Client: The site on SdhE, an FAD assembly factor from Elstera, mixes basic and acidic side chains with exposed nonpolar ones. How does a nanobody cover the greasy parts without leaving the charges short of partners?

The target sequence: MTDDLTTRRKRILFQARHRGTKEADLLIGRFVEAHLDGFSVAELDALEAVMAEQDLDLVAWIIGGVTPPEASNTPMLARIIAHHRAA

The starting nanobody: QVQLQESGGGLVQAGGSLRLSCAVSGSISSLKMTDWYRQAPGKQRELVASLYRNKKAWYADSVKGRFTITRDNAKNTVYLQMNSLKPEDTAVYYCHAFQSRKRYRSGNGKYWGQGTQVTVSS

Modelled complex:
């Protein structure tokens, strides 16, 4: 079954901006704002899996210097970390 | 293992209301994103409402102001209140959830219900 990608992207952007803390909103929101329009279905799937992680863990991995555990250390998370470092 | 079961679908006249329920086996607190999708025959499956934990709900433009997603953790249930129903809302409605876990493996952490039919007559 094929999902409606336009609606899916709108939901992803909304949830990236409304995570409930200033840190998580900035870290996830800015990456998503910069990249979302260019993502394939596979990239959207990978992004949603990262966005389902706990915000405290995401902040620790992205800016806190904490190495993600192997199960969470996906190519998409690595892209978010790299985006933050380039900023 | 989490299982999702929808109920509350049926036949209703345009302008009417229905409330869909999604019963969660296991702990609903392990589910971070809880969603309602719908699919009419021959059409793409469409996300209509999404709730991240207990934060502000997101709605597709086509249902905004008419549909409300809520979550009752004590009852392990997600609801979709559908008001001012239109014939174009006719579809099978699916409950979907995403379990946020550090350790989930390939392709998993997503759970789908079996669907419930909503039919809106003109």
């Amino acid at each position: 079954m094929t999902d409606d990608l336009t609606t899916r992207r709108k939901r992803i952007l909304f949830q990236a901006r409304h995570r409930g803390t200033k840190e998580a909103d900035l870290l996830i929101g800015r990456f998503v704002e910069a990249h979302l329009d260019g993502f394939s279905v596979a990239e959207l799937d990978a992004l949603e899996a990262v966005m389902a992680e706990q915000d405290l863990d995401l902040v620790a991995w992205i800016i806190g210097g904490v190495t993600p555990p192997e199960a969470s250390n996906t190519p998409m998370l690595a892209r978010i970390i790299a985006h933050h470092r380039a900023a | 293992q989490v299982q999702l079961q929808e109920s509350g679908g049926g036949l209703v006249q345009a302008g009417g209301s229905l409330r869909l329920s999604c019963a969660v086996s296991g702990s609903i607190s392990s589910l971070k994103m809880t969603d309602w999708y719908r699919q009419a025959p021959g059409k793409q499956r469409e996300l209509v409402a999404s709730l991240y934990r207990n934060k502000k709900a997101w709605y597709a433009d086509s249902v905004k102001g008419r549909f409300t997603i809520t979550r009752d953790n004590a009852k392990n249930t997600v609801y979709l209140q559908m008001n001012s129903l239109k014939p174009e809302d006719t579809a099978v409605y699916y409950c979907h959830a995403f379990q946020s876990r550090k350790r989930y493996r390939s392709g998993n952490g997503k759970y789908w219900g079996q669907g419930t039919q909503v039919t809106v007559s003109s």

Consultant: We can take it design by design, comparing each with the template, meaning the best so far. All structures and outcomes here come from computation, not from experiment. Numbering is sequential along each chain, and substitutions are always in the binder.

Client: In CDR3, S100 grazes target A52 and E53, while Y104 has no lasting contact. Should I expect S100N+Y104I to boost binding?

Consultant: No, expect a decline. The variant cannot be placed reliably on the target, so there are no contacts to explain why.

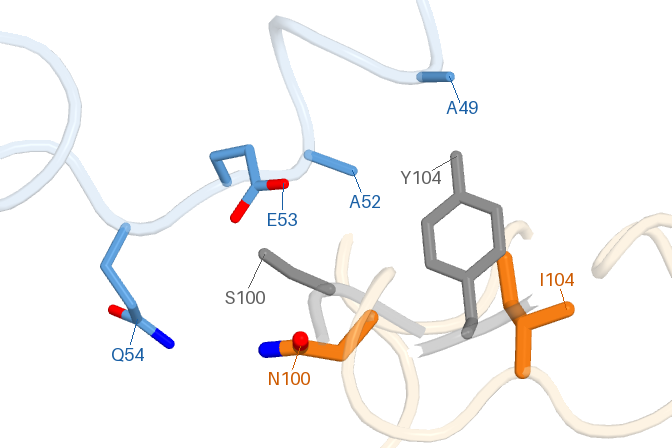
S100N+Y104I near target A49, A52, E53 and Q54, with old side chains gray, new ones orange and target residues blue. Throughout, dashed lines are the polar contacts of just the one model drawn; the text counts only contacts that most of the models share.

Client: Next to S100, binder R101 brushes target E53. Is the S100F+R101H variant predicted to lose affinity?

Consultant: Yes, predicted affinity is lost, again without a dependable pose. Both designs enlarge S100, so space there may be limited, though neither changes it alone.

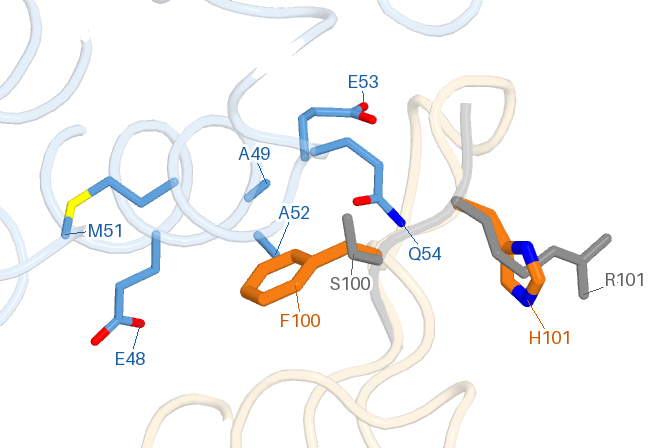
S100F+R101H laid onto the template's pose, near target E48, A52, E53 and Q54.

Client: K32 in CDR1 skims target A52 and Q54, and W58 in CDR2 lies against target T7, K10, R11 and F14. Does K32Y+W58F strengthen modelled binding?

Consultant: Yes, it strengthens binding in the model and becomes the template. Y32 rests on target A52 and hydrogen-bonds to the backbone of E48. F58 keeps the tryptophan's partners, while binder M33 leaves target M51 and A52. A ring may cover the small alanine better than lysine does, but either substitution could supply the gain.

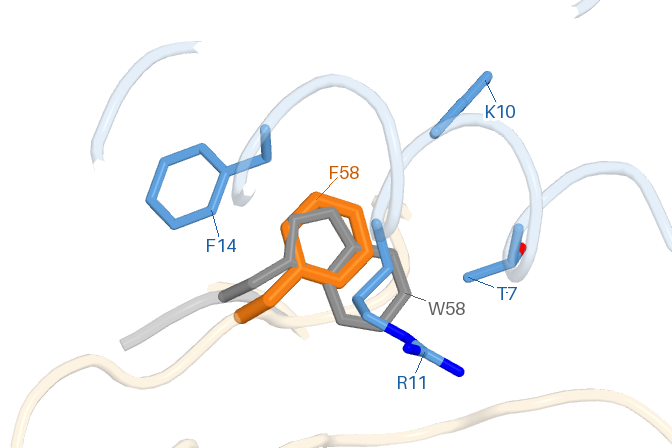
W58F beside target T7, K10, R11 and F14.

Client: S50 in CDR2 touches target R11 and hydrogen-bonds to it. R103 in CDR3 has no regular partner. Should I expect S50N+R103N to boost binding?

Consultant: No, expect a decline. N50 still touches target R11 but bonds to Q15 instead, and N103 stays free. Binder framework residues Q44 and R45 also lose contacts near the target's N-terminus. The longer amide may fit poorly beside the arginine.

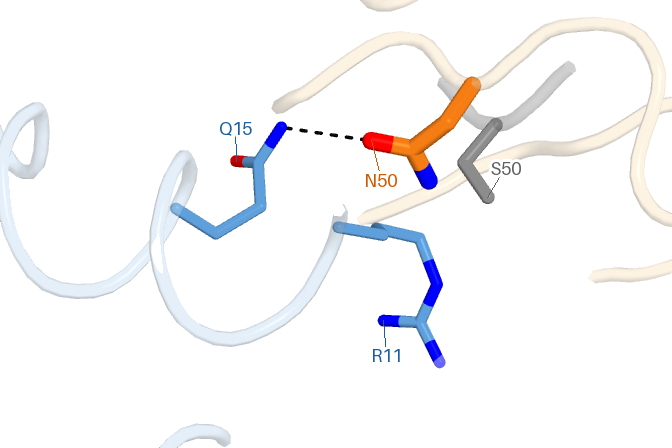
S50N with target R11 and Q15.

Client: In this template, D35 in CDR1 only just reaches target R11, and R105 in CDR3 makes no persistent contact. Does the D35I+R105K variant lose predicted affinity?

Consultant: Yes, a large loss is predicted, and no trustworthy pose emerges. Removing a carboxylate near target R11 is a plausible cause, although R105K may contribute.

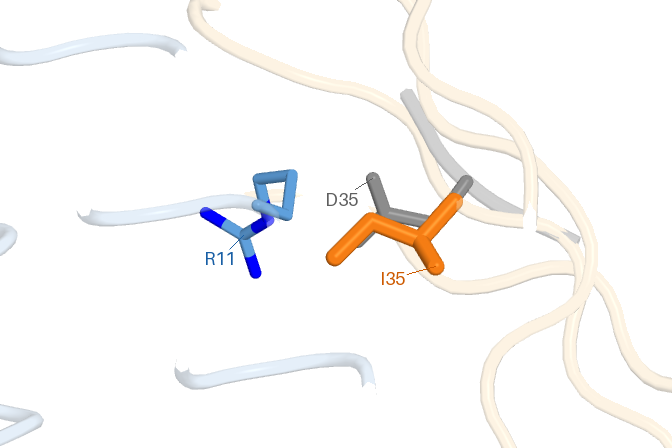
D35I superimposed on the template's pose, beside target R11.

Client: Neither R103 nor R105 of the binder holds on to the target. Does R103E+R105L strengthen binding in the prediction?

Consultant: No, predicted binding gets much weaker, and the placement is uncertain. Contacts do not explain this. The loop's charge or shape might matter.

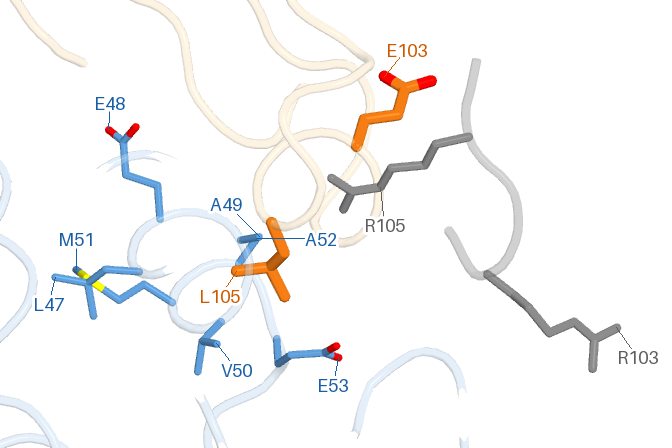
R103E+R105L laid onto the template's pose, with target residues L47 through E53.

Client: Back to binder S50, with its hydrogen bond to target R11. Should I expect S50G alone to boost binding?

Consultant: No, expect a steep decline, with no convincing pose. Glycine removes the hydroxyl and makes the backbone more flexible, either of which could undermine the fit around target R11.

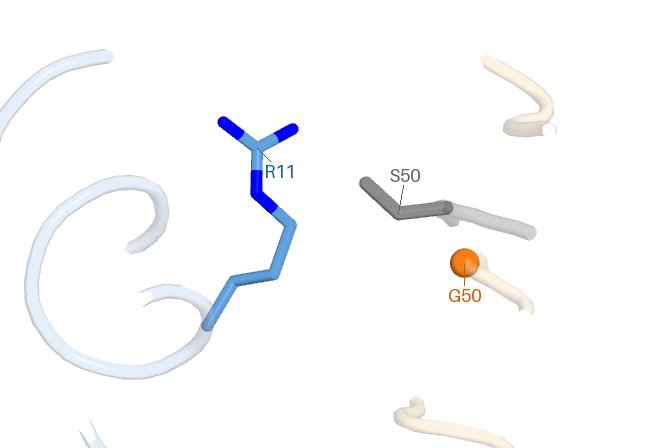
S50G next to target R11.

Client: Y52 in CDR2 makes glancing contact with target Q15 and R19. Is the Y52F variant expected to lose affinity?

Consultant: No, it gains predicted affinity and is carried forward. F52 settles against target R11, F14 and Q15. Binder Y32 gains hydrogen bonds to target Q15 and the M51 backbone, while binder K56 leaves target F14. A hydroxyl is costly to bury without a partner, so removing it probably lets the ring sit closer.

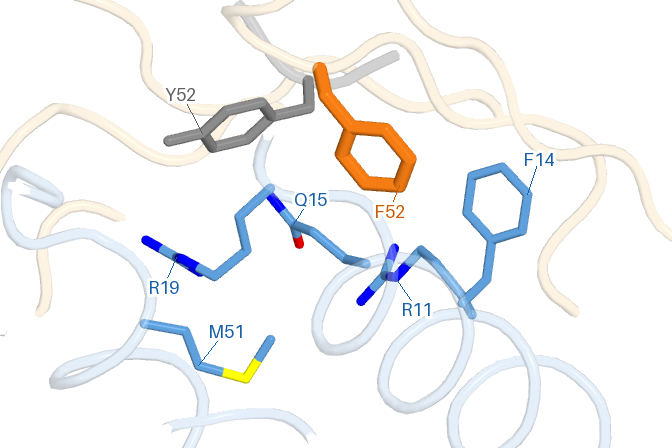
Y52F among target R11, F14, Q15, R19 and M51.

Client: Binder S50 still bonds to target R11. K110 in CDR3 forms salt bridges with target D45 and E48, close to the like charge of R8. Does S50F+K110Q strengthen computed binding?

Consultant: No, computed binding gets far weaker, and the pose shifts. F50 meets target T7, K10 and R11 without the hydrogen bond, Q110 hardly reaches target E48, and binder Y32 loses target M51 and A52. Crowding at position 50 and the lost salt bridges are both likely costs.

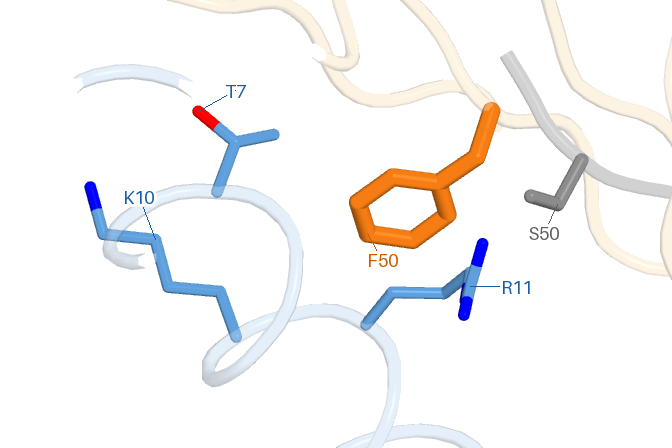
S50F with target T7, K10 and R11.

Client: Binder F58 covers target T7, K10, R11 and F14, and K102 in CDR3 pairs with target D57. Should I expect F58W+K102R to boost binding?

Consultant: No, expect a sharp drop. W58 loses target K10, while R102 bridges target E53 and D57 and hydrogen-bonds to S72. The binder shifts, and its Y32 gives up the bonds to target Q15 and M51. The larger side chains may pull the interface out of register, outweighing the new contacts.

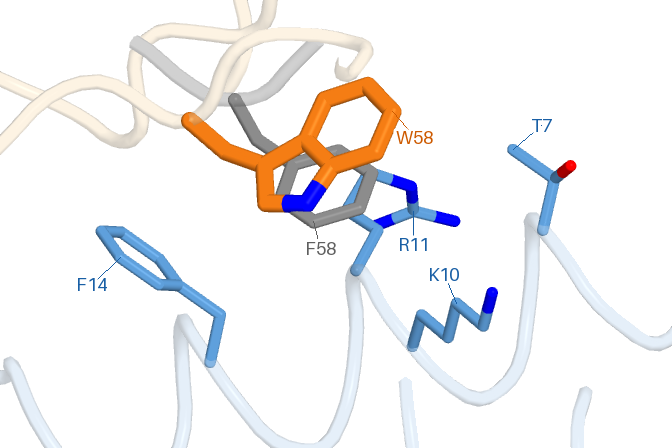
F58W against target T7, K10, R11 and F14.

Client: In CDR2, K56 leans on target H18 and A57 grazes target F14. Does the K56N+A57E variant lose affinity in the model?

Consultant: No, modelled affinity rises, making this the template. N56 touches target F14 and hydrogen-bonds to Q15 and the H18 backbone. Binder N54 also bonds to target Q15 as binder Y32 releases it. E57 still only grazes target F14, so the short amide looks the likelier contributor, though it is not tested separately.

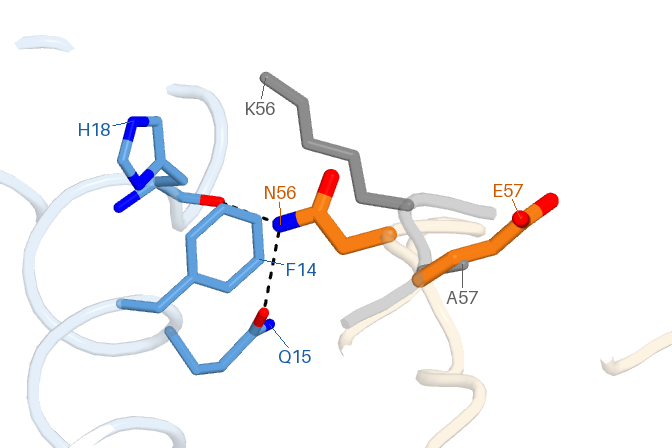
K56N+A57E near target F14, Q15 and H18.

Client: Binder Y32 now lies on target M51 and A52 and bonds to the M51 backbone, while binder S50 holds target R11. Does Y32F+S50G strengthen predicted binding?

Consultant: No, it is predicted to be much weaker. F32 keeps the packing without the hydrogen bond, and G50 has no stable contact. Since S50G alone is so damaging in an earlier template, it could account for the loss.

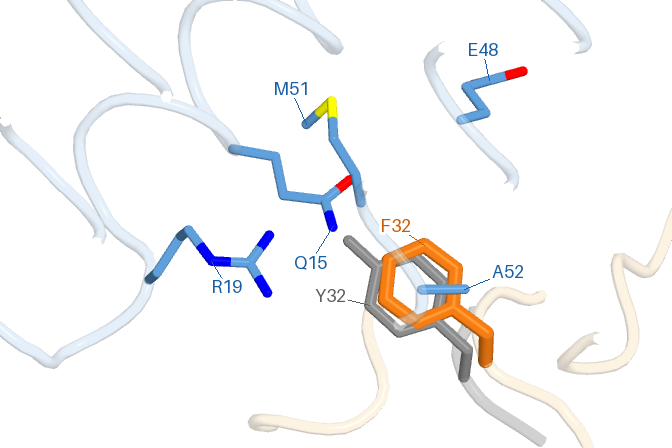
Y32F with target Q15, R19, E48, M51 and A52.

Client: Take the same tyrosine, on target M51 and A52. Should I expect Y32N to boost binding?

Consultant: No, expect a decline. N32 keeps target A52 but loses M51, and binder R53 and N54 lose hydrogen bonds. Asparagine is probably too small to cover this patch.

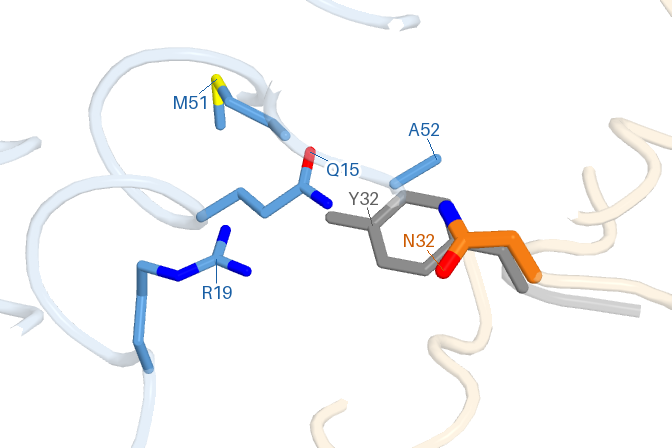
Y32N with target Q15, R19, M51 and A52.

Client: With tryptophan replacing that tyrosine over target M51 and A52, does the Y32W variant lose predicted affinity?

Consultant: No, predicted affinity is roughly preserved, and the template keeps Y32. W32 covers both target residues without the backbone hydrogen bond. That suggests ring packing matters more here than the hydroxyl.

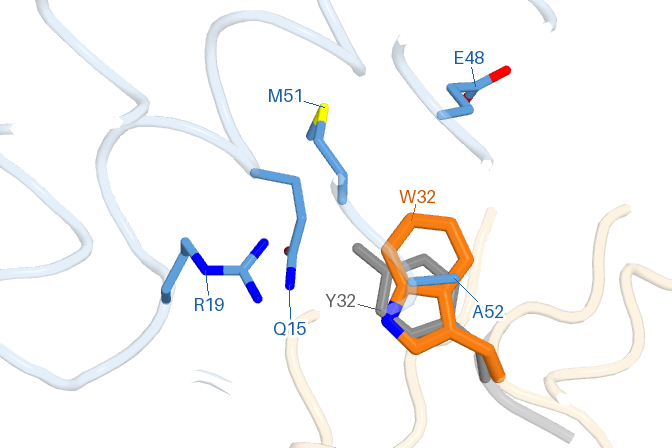
Y32W with target Q15, R19, E48, M51 and A52.

Client: In CDR3, F98 sits against target E48, A49 and A52, and R103 remains unengaged. Does F98L+R103S strengthen modelled binding?

Consultant: Yes, stronger binding is predicted, and both substitutions join the template. L98 touches target E48 and A52, S103 stays free, and binder R101 gains a backbone-to-backbone hydrogen bond with target A52. The smaller leucine may let the loop approach, though S103 could also alter its shape.

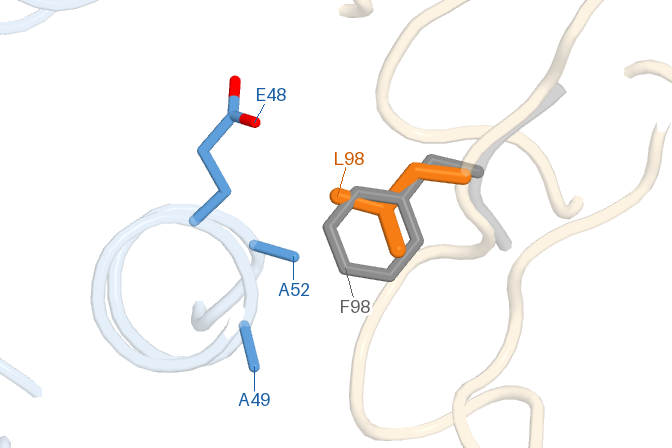
F98L beside target E48, A49 and A52.

Client: Binder F58 contacts target K10, R11 and F14, and binder K110 pairs with target D45, near R8. Should I expect F58P+K110R to boost binding?

Consultant: No, expect a large decline. P58 loses target F14, and R110 switches to target E48 while staying near R8. Binder S50 loses its bond to target R11, and binder F52 its packing there. Proline may distort the CDR2 strand as well as removing the aromatic surface, but K110R could share the blame.

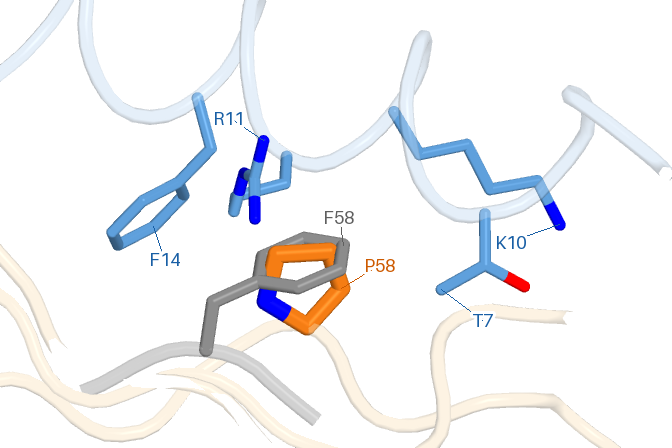
F58P near target T7, K10, R11 and F14.

Client: R53 in CDR2 bonds to the backbone of target E53, near the like charge of R19. Binder N56 touches target F14 and bonds to Q15 and H18. Is the R53Q+N56Y variant predicted to lose affinity?

Consultant: Yes, predicted affinity falls heavily. Q53 merely brushes target H18, and Y56 lies on target F14 and H18 without the amide's hydrogen bonds. Binder N54 also loses its bond to target Q15. Added bulk seems a poor replacement for this polar network.

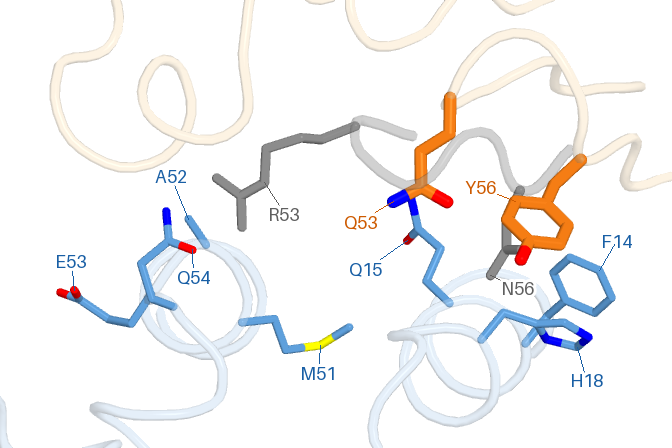
R53Q+N56Y with target F14, Q15, H18 and M51 through Q54.

Client: Which design comes out best overall?

Consultant: The one carrying K32Y+Y52F+K56N+A57E+W58F+F98L+R103S. It is predicted to bind far better than the start, and its interface is modelled with confidence.

Its sequence: QVQLQESGGGLVQAGGSLRLSCAVSGSISSLYMTDWYRQAPGKQRELVASLFRNKNEFYADSVKGRFTITRDNAKNTVYLQMNSLKPEDTAVYYCHALQSRKSYRSGNGKYWGQGTQVTVSS

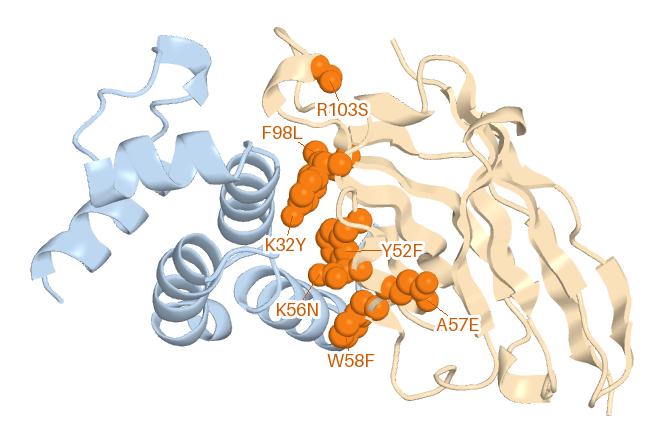
The whole final complex, with the target pale blue, the binder pale orange and side chains that differ from the start as orange spheres.

Client: So what does this target want from a binder?

Consultant: The predictions favor small polar partners for target R11, bordered by aromatic rings. Binder D35 supplies a salt bridge and S50 a hydrogen bond, while F52 and F58 together cover target K10, R11, F14 and Q15. Binder N54 and N56 offer short amides to target Q15 and the nearby backbone. Position 32 does best with a large ring, tyrosine or tryptophan, over target M51 and A52, and leucine at 98 fits against target E48 and A52.

Around these, the favored design keeps salt bridges from binder R45, D61, K102 and K110 to target D3, K10, D57 and D45, respectively, although R45 and D61 are never varied.

The evidence is cleanest at binder positions 32, 50 and 52, where single substitutions favor phenylalanine at 52 and argue against asparagine at 32 or glycine at 50. Less directly, the paired designs argue against enlarging S50 or S100, putting proline at 58 or tyrosine at 56, neutralizing D35 or K110, and replacing R105.